Student: The target is thiamin-phosphate pyrophosphorylase from Burkholderiaceae.

Target sequence: MRLPKRYLITPDPSDADPPALFLEQLKRTLDSGIELVQLRSKKLNAIHYMRLAEKAMDLCQQHHALLLLNAHAPRSARHNVDGLHLDSQSLMACDERPLPTTKLVAASCHTMAELEKAQSIGADFVTLSPVLRTASHPDVEPLGWDGFLALASRATLPVYALGGLPADALPHAERHGAYGIAGIRCFWKS

Starting minibinder: SDDDDDNTPQLAAFLAMTPAEKYREVRQRTRDAIDDLEDVMQARRDAGRAPTPAMRRLHRDLLRHQANVERKGYATRADYRRVKRLIRRFVRLA

Here is the predicted structure of the unmutated complex.
Amino acid sequence: MRLPKRYLITPDPSDADPPALFLEQLKRTLDSGIELVQLRSKKLNAIHYMRLAEKAMDLCQQHHALLLLNAHAPRSARHNVDGLHLDSQSLMACDERPLPTTKLVAASCHTMAELEKAQSIGADFVTLSPVLRTASHPDVEPLGWDGFLALASRATLPVYALGGLPADALPHAERHGAYGIAGIRCFWKS
Amino acid sequence: SDDDDDNTPQLAAFLAMTPAEKYREVRQRTRDAIDDLEDVMQARRDAGRAPTPAMRRLHRDLLRHQANVERKGYATRADYRRVKRLIRRFVRLA
């Protein structure tokens, strides 16, 4: 299967009120055509993460979508999903590819060094961020599309543009060397 | 039910493995579950709470499964099914 062009990163599931709302919103987002998903949680304990990952995988499977877990995932949750997404810290700490080639490995990149590291461990794709200024890091200078192009043009693997993008950014991102776009709110159907 | 889980693409993939691959797969899944459960038990102790009796029983069962598979030096369909059932118990801890 070729990689989908749109990569959803979920909002933190612990922010949903009530908790069941998260899976309803994930289902709506999958119904809208999303086929590549990162379940991203920094706050769930291991048992809650494992329970949620099981349910998220059932939904993704029903929609023929791929599911990756973020690096906070317990080891046992990783066996029954499609892959793992490494944050920058986890990426830079890796000595080798953390999963067999039958699974996907993705990584968060912000610099040439991180991009080179992801390539050296055999990642399947990366996000490269932030392209535009984001509220979560207002003091971080964004790459801008010129900076994004400069880094993406040197990549040997698919690069997803991330950070401040609207849902319709794909053609523009592709013109700047992106394989696809990633996002949270621009795809999430609350 | 557990029977529905036993007829998954994952089981088919396991059965297609070589004997050495089967052994490594069951050992890795068992070790991962032990490590994850030990992390949960430690997090409870850090919060001032002892591991529950259910956690301690599951930990013992996982360690016993690991020892049994290691003593044999190979893994069967039954061993794969057992580690999956042990992980199901883990997911269902209160």

All structures and binding changes here are a model's predictions, not observations.

Is there any predicted binding penalty from D35G in the binder?

Tutor: None is predicted, and no bonus either. D35, on the binder's third helix, rests against target R75, while glycine hardly reaches it. That contact seems dispensable, and the starting design remains the baseline.

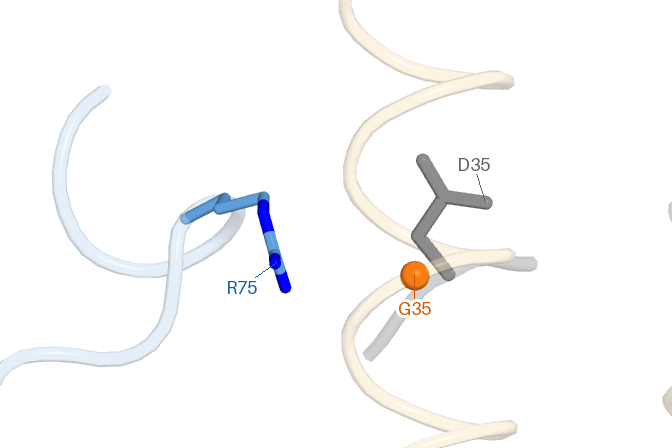
D35G beside target R75, with the old side chain gray, the new one orange and target residues blue. In every panel, a dashed line is a polar contact in that particular model; only those that persist from model to model count as bonds in the text.

Student: Is the A33F variant predicted to bind less well than the baseline?

Tutor: Yes, weaker binding is predicted. Alanine only grazes target S76, whereas phenylalanine presses against it, and binder A94 gains contact with target I47. A bulky ring may suit this small polar neighbor poorly.

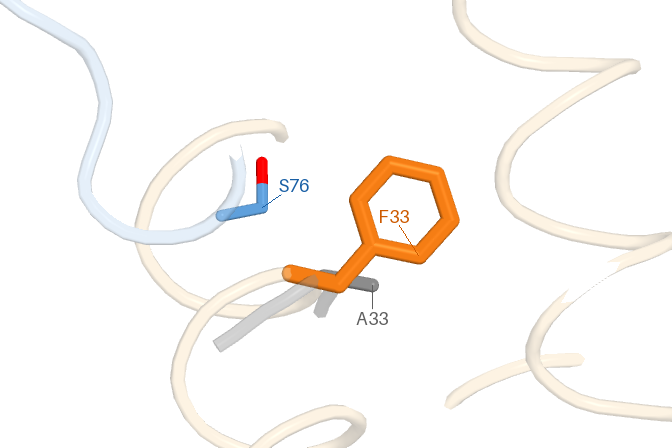
A33F beside target S76.

Student: Is the binder improved by D39Y?

Tutor: It appears not; predicted binding holds level. Tyrosine gives up D39's salt bridge to target R75. Binder D36 loses its own bridge to that arginine and D35 its contact, so the contacts don't explain the tolerance.

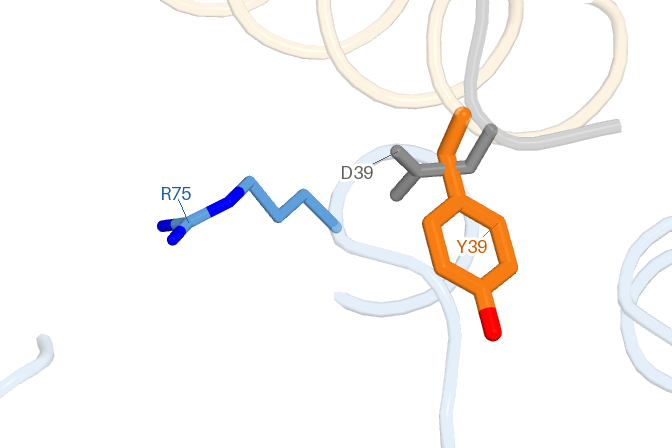
D39Y beside target R75.

Student: Does Q10T/R29K/I87V/V91L carry a penalty?

Tutor: Yes, a large predicted one. Yet the substituted residues keep their target partners: T10 brushes N80, K29 meets H79, V87 skims M50, and L91 lies against M50 and R51. The cause is unclear, and no single substitution can be blamed.

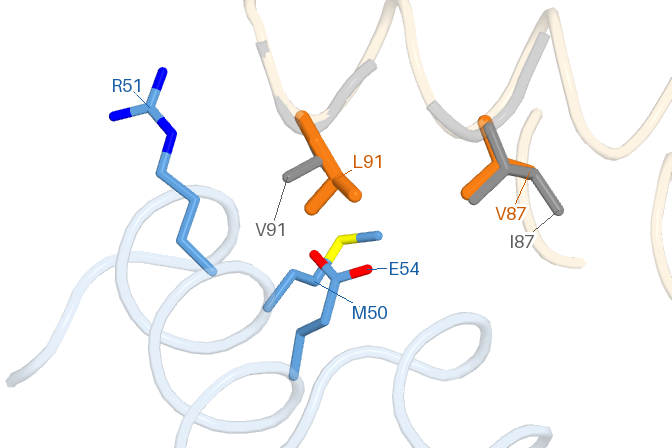
V91L and I87V near target M50, R51 and E54.

Student: Is weaker binding expected with A94Q?

Tutor: No, comparable binding is expected. Neither alanine nor glutamine at the binder's very end makes lasting contact with the target.

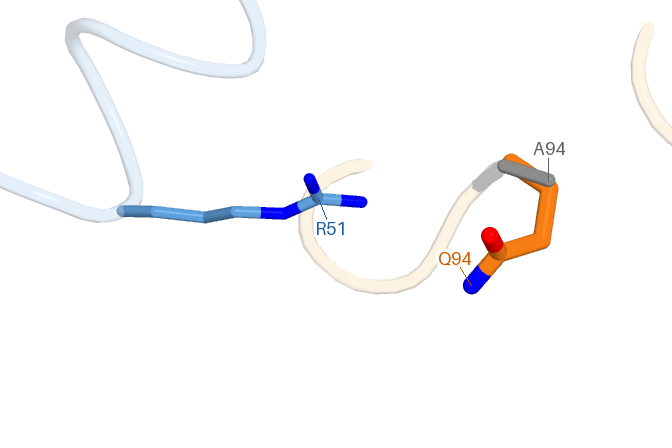
A94Q near target R51.

Student: Does I87G improve the binder?

Tutor: It appears not; predicted binding worsens. Isoleucine's light touch on target M50 disappears. Glycine also favors helices poorly, so it may loosen the binder's last helix, which faces that methionine.

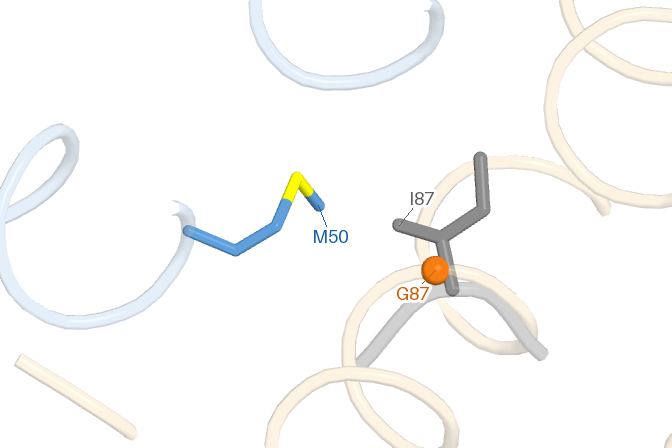
I87G near target M50.

Student: Any penalty from V91M?

Tutor: None; the prediction is a bonus, and this becomes the baseline. Valine sits against target M50 and R51. Methionine keeps the M50 contact and the backbone hydrogen bond to R51, but leans on E54 in place of R51. Its longer, flexible side chain probably fits better along this target helix.

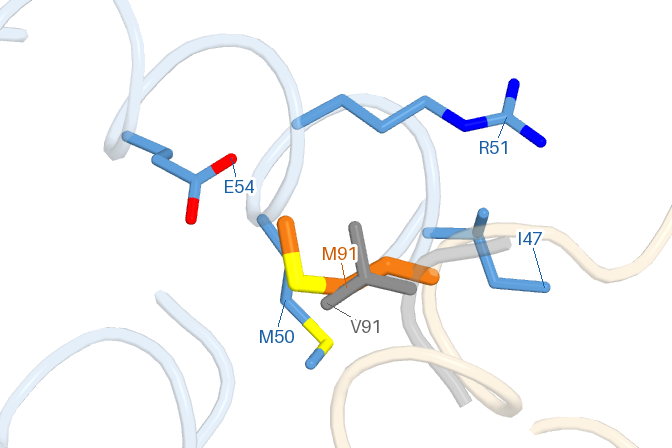
V91M among target I47, M50, R51 and E54.

Student: With M91 in place, would D35G be expected to weaken binding?

Tutor: No, similar binding is expected. Glycine again gives up most of the contact with target R75, at no apparent cost.

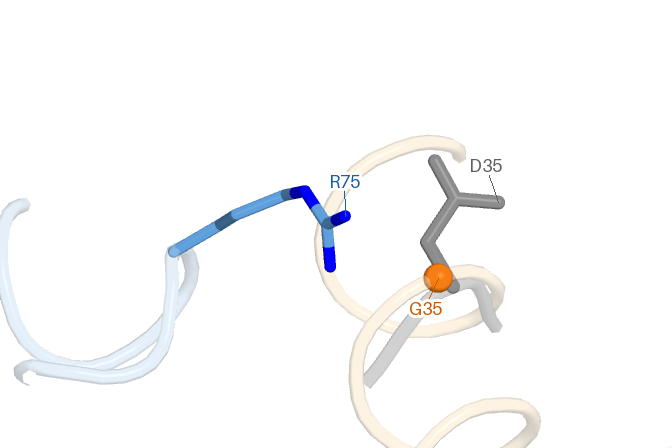
D35G beside target R75.

Student: Is the binder improved by D36Y?

Tutor: It appears not; predicted binding is far worse. Aspartate nestles against target P74 and R75, hydrogen-bonds to the backbone of R75 and S76 and to the S76 side chain, and forms a salt bridge with R75. With tyrosine, the model cannot place the binder reliably. A large neutral ring presumably cannot reproduce that compact network.

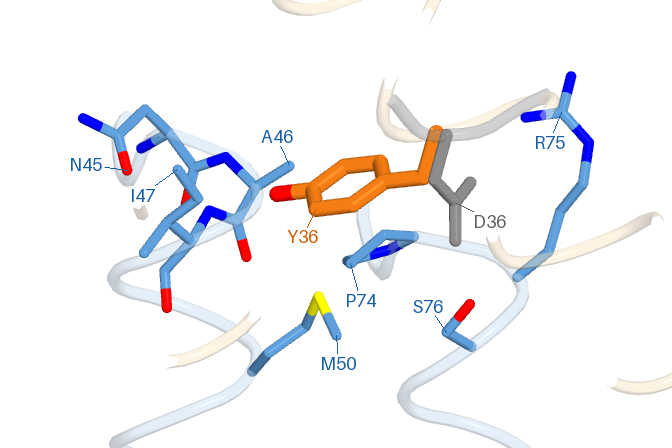
D36Y laid onto the earlier design's pose, near target A46, P74, R75 and S76.

Student: Is there a cost to D32R/V40L/F90N/L93F?

Tutor: Yes, a heavy predicted cost, and the binding arrangement becomes uncertain. In the baseline, D32 contacts target R75 and hydrogen-bonds to H79, while V40, F90 and L93 lie around target I47. Arginine might repel R75, and asparagine removes hydrophobic surface, but these effects cannot be separated.

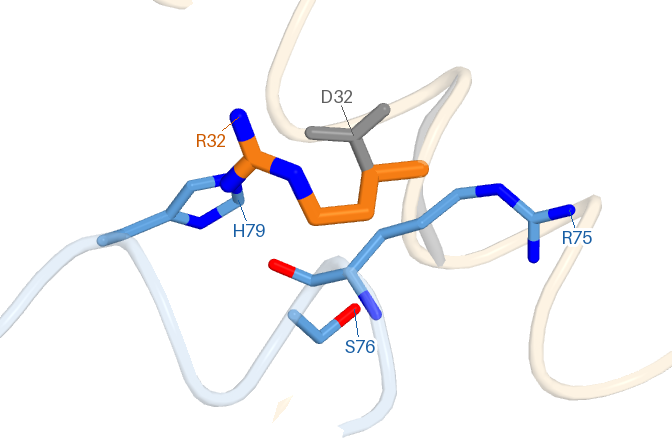
D32R laid onto the earlier design's pose, near target R75, S76 and H79.

Student: Would the D35Y variant be expected to bind less well?

Tutor: No, predicted binding is about equal. Tyrosine lies against target R75 as aspartate does, although binder D36 and D39 lose their salt bridges to it. Those bridges seem individually expendable.

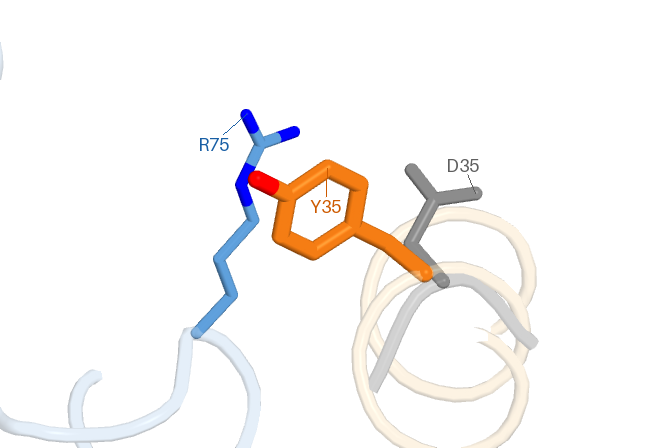
D35Y beside target R75.

Student: Does Y23F/R60A/Y80F/F90L improve the binder?

Tutor: It appears so in the predictions, making this the baseline. Only position 90 engages the target: phenylalanine covers I47 and M50, leucine just M50. Meanwhile binder V40 settles against I47, and D35 gains a salt bridge to target R75. The smaller leucine may let the surfaces fit together better, but the other substitutions could contribute through the fold.

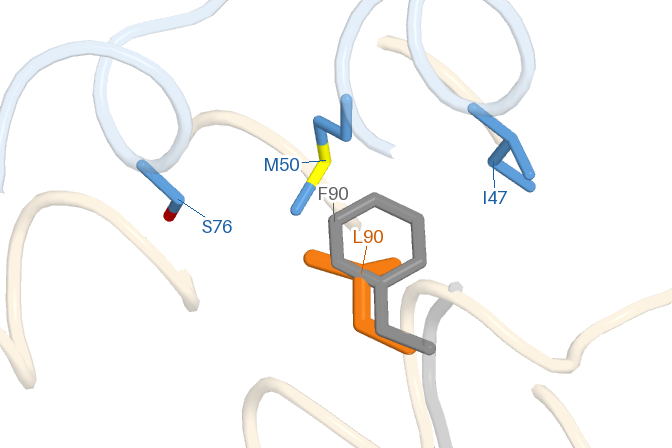
F90L near target I47, M50 and S76.

Student: Now that D35 forms a salt bridge, is there a penalty from D35G?

Tutor: None is computed, nor any gain. Glycine loses the bridge and only brushes target R75. Neighboring binder aspartates may suffice to balance that charge.

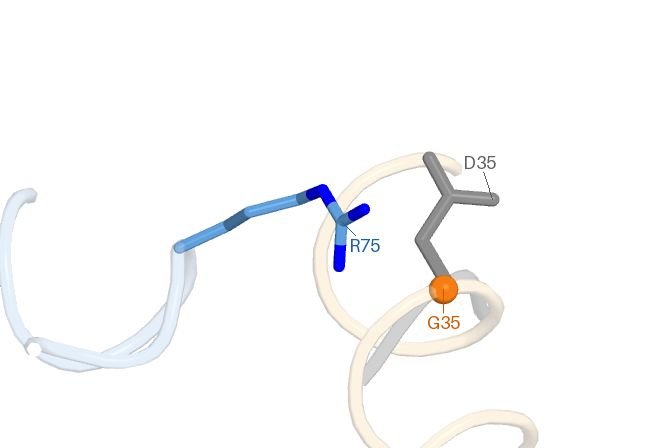
D35G beside target R75.

Student: Is weaker binding predicted for Q28L?

Tutor: No, much the same is predicted. Although position 28 is on the binder's third helix, neither glutamine nor leucine engages the target.

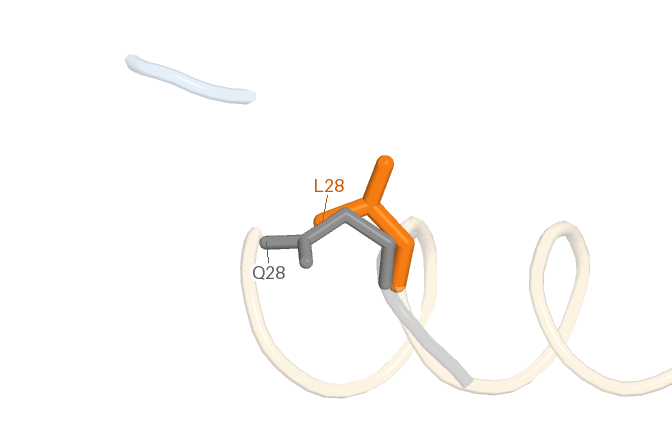
Q28L, with no target residue close enough to draw.

Student: Is the binder improved by D36E?

Tutor: It appears not; predicted binding falls sharply. Glutamate still touches target P74 and bonds to the R75 backbone, but loses the salt bridge and the hydrogen bonds to S76. Binder D32, D35 and D39 also lose contacts, and new hydrogen bonds from binder R29 to target N80 and binder A33 to target S76 don't compensate. The charge is unchanged, so aspartate's shorter reach seems to be what matters.

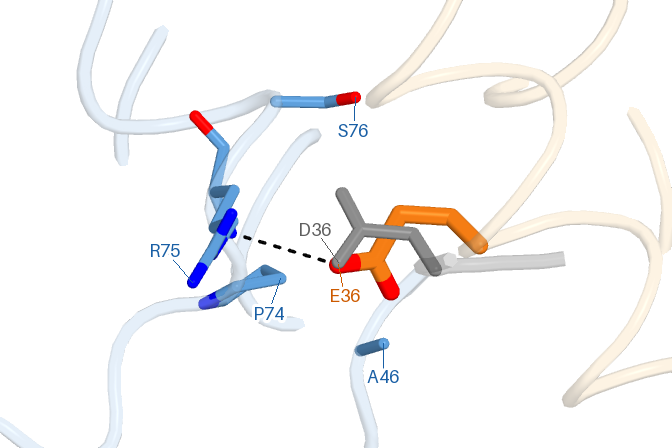
D36E among target A46, P74, R75 and S76.

Student: Any penalty from R29L/D32P/V40F/R92Y?

Tutor: Yes, a severe one is predicted. L29 still meets target H79, F40 spreads from target I47 onto A46, and Y92 leans more fully on target R51. However, P32 loses the hydrogen bond to H79, and binder Q10, D35 and L93 lose contacts too. Proline may distort the helix carrying D36, though its effect isn't isolated.

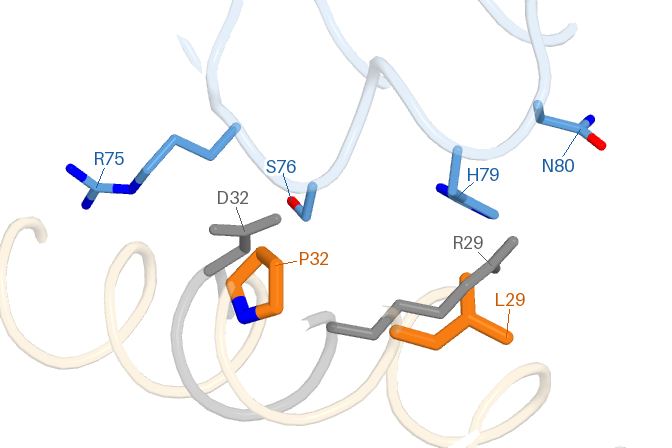
D32P and R29L near target R75, S76, H79 and N80.

Student: Is the Y74R variant expected to bind less well than the baseline?

Tutor: No; better binding is expected, and it becomes the baseline. Neither residue in this binder loop makes lasting contact with the target, so the contacts don't explain the gain.

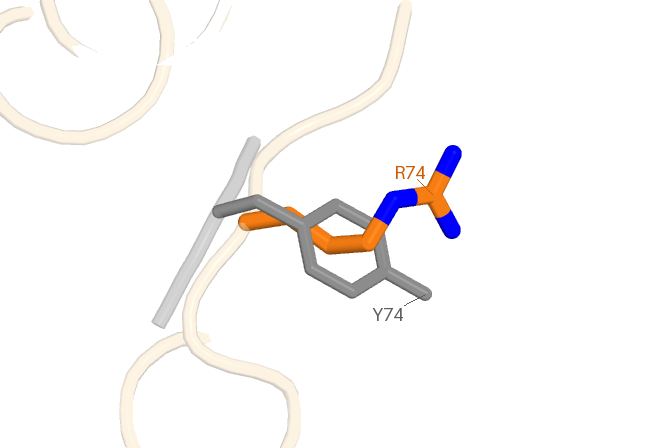
Y74R, with no target residue close enough to draw.

Student: Does D32T/D39E/R88K/L93A improve the binder?

Tutor: It appears not; modelled binding is much weaker. E39 and K88 preserve salt bridges to target R75 and E54, respectively. T32 keeps the hydrogen bond to target H79 but fits less closely against it. A93 loses leucine's backbone hydrogen bond to target R51 and most of its contact with I47, and binder D35 loses its salt bridge. New contacts from binder A33, M91 and A94 don't make up the difference. The losses at 32 and 93 are plausible causes, but neither is tested alone.

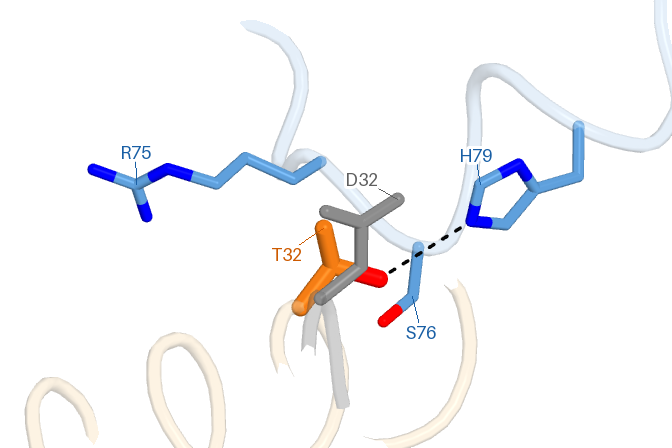
D32T near target R75, S76 and H79.

Student: Which design is best overall?

Tutor: The one carrying V91M, Y23F/R60A/Y80F/F90L and Y74R. It is predicted to bind far better than the start, with a confidently modelled interface.

Final sequence: SDDDDDNTPQLAAFLAMTPAEKFREVRQRTRDAIDDLEDVMQARRDAGRAPTPAMRRLHADLLRHQANVERKGRATRADFRRVKRLIRRLMRLA

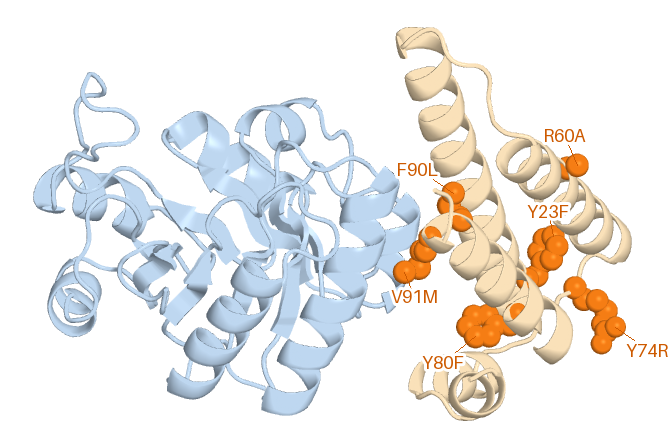
The final complex, with the target pale blue, the binder pale orange and side chains that differ from the start as orange spheres.

Student: What does this target want from a binder?

Tutor: The predictions favor covering two patches. At the polar one, target P74, R75, S76 and H79, they favor a short acidic side chain at binder position 36, where both glutamate and tyrosine fare very badly. Binder D32 and R29 meet H79, and Q10 hydrogen-bonds to target N80. D32 looks worth keeping, though it is only ever changed alongside other residues. Positions 35 and 39 flank R75 but tolerate losing their charge.

At the second patch, target I47 and M50, the predictions favor hydrophobic side chains: binder V40, L90, L93 and especially methionine over valine at 91. Backbone hydrogen bonds to target R51 and a salt bridge from binder R88 to target E54 line its edge. Away from the interface, arginine is favored over tyrosine at binder position 74.

The predictions argue against a bulky ring at 33, glycine at 87 and, above all, anything that disturbs D36's hydrogen bonds.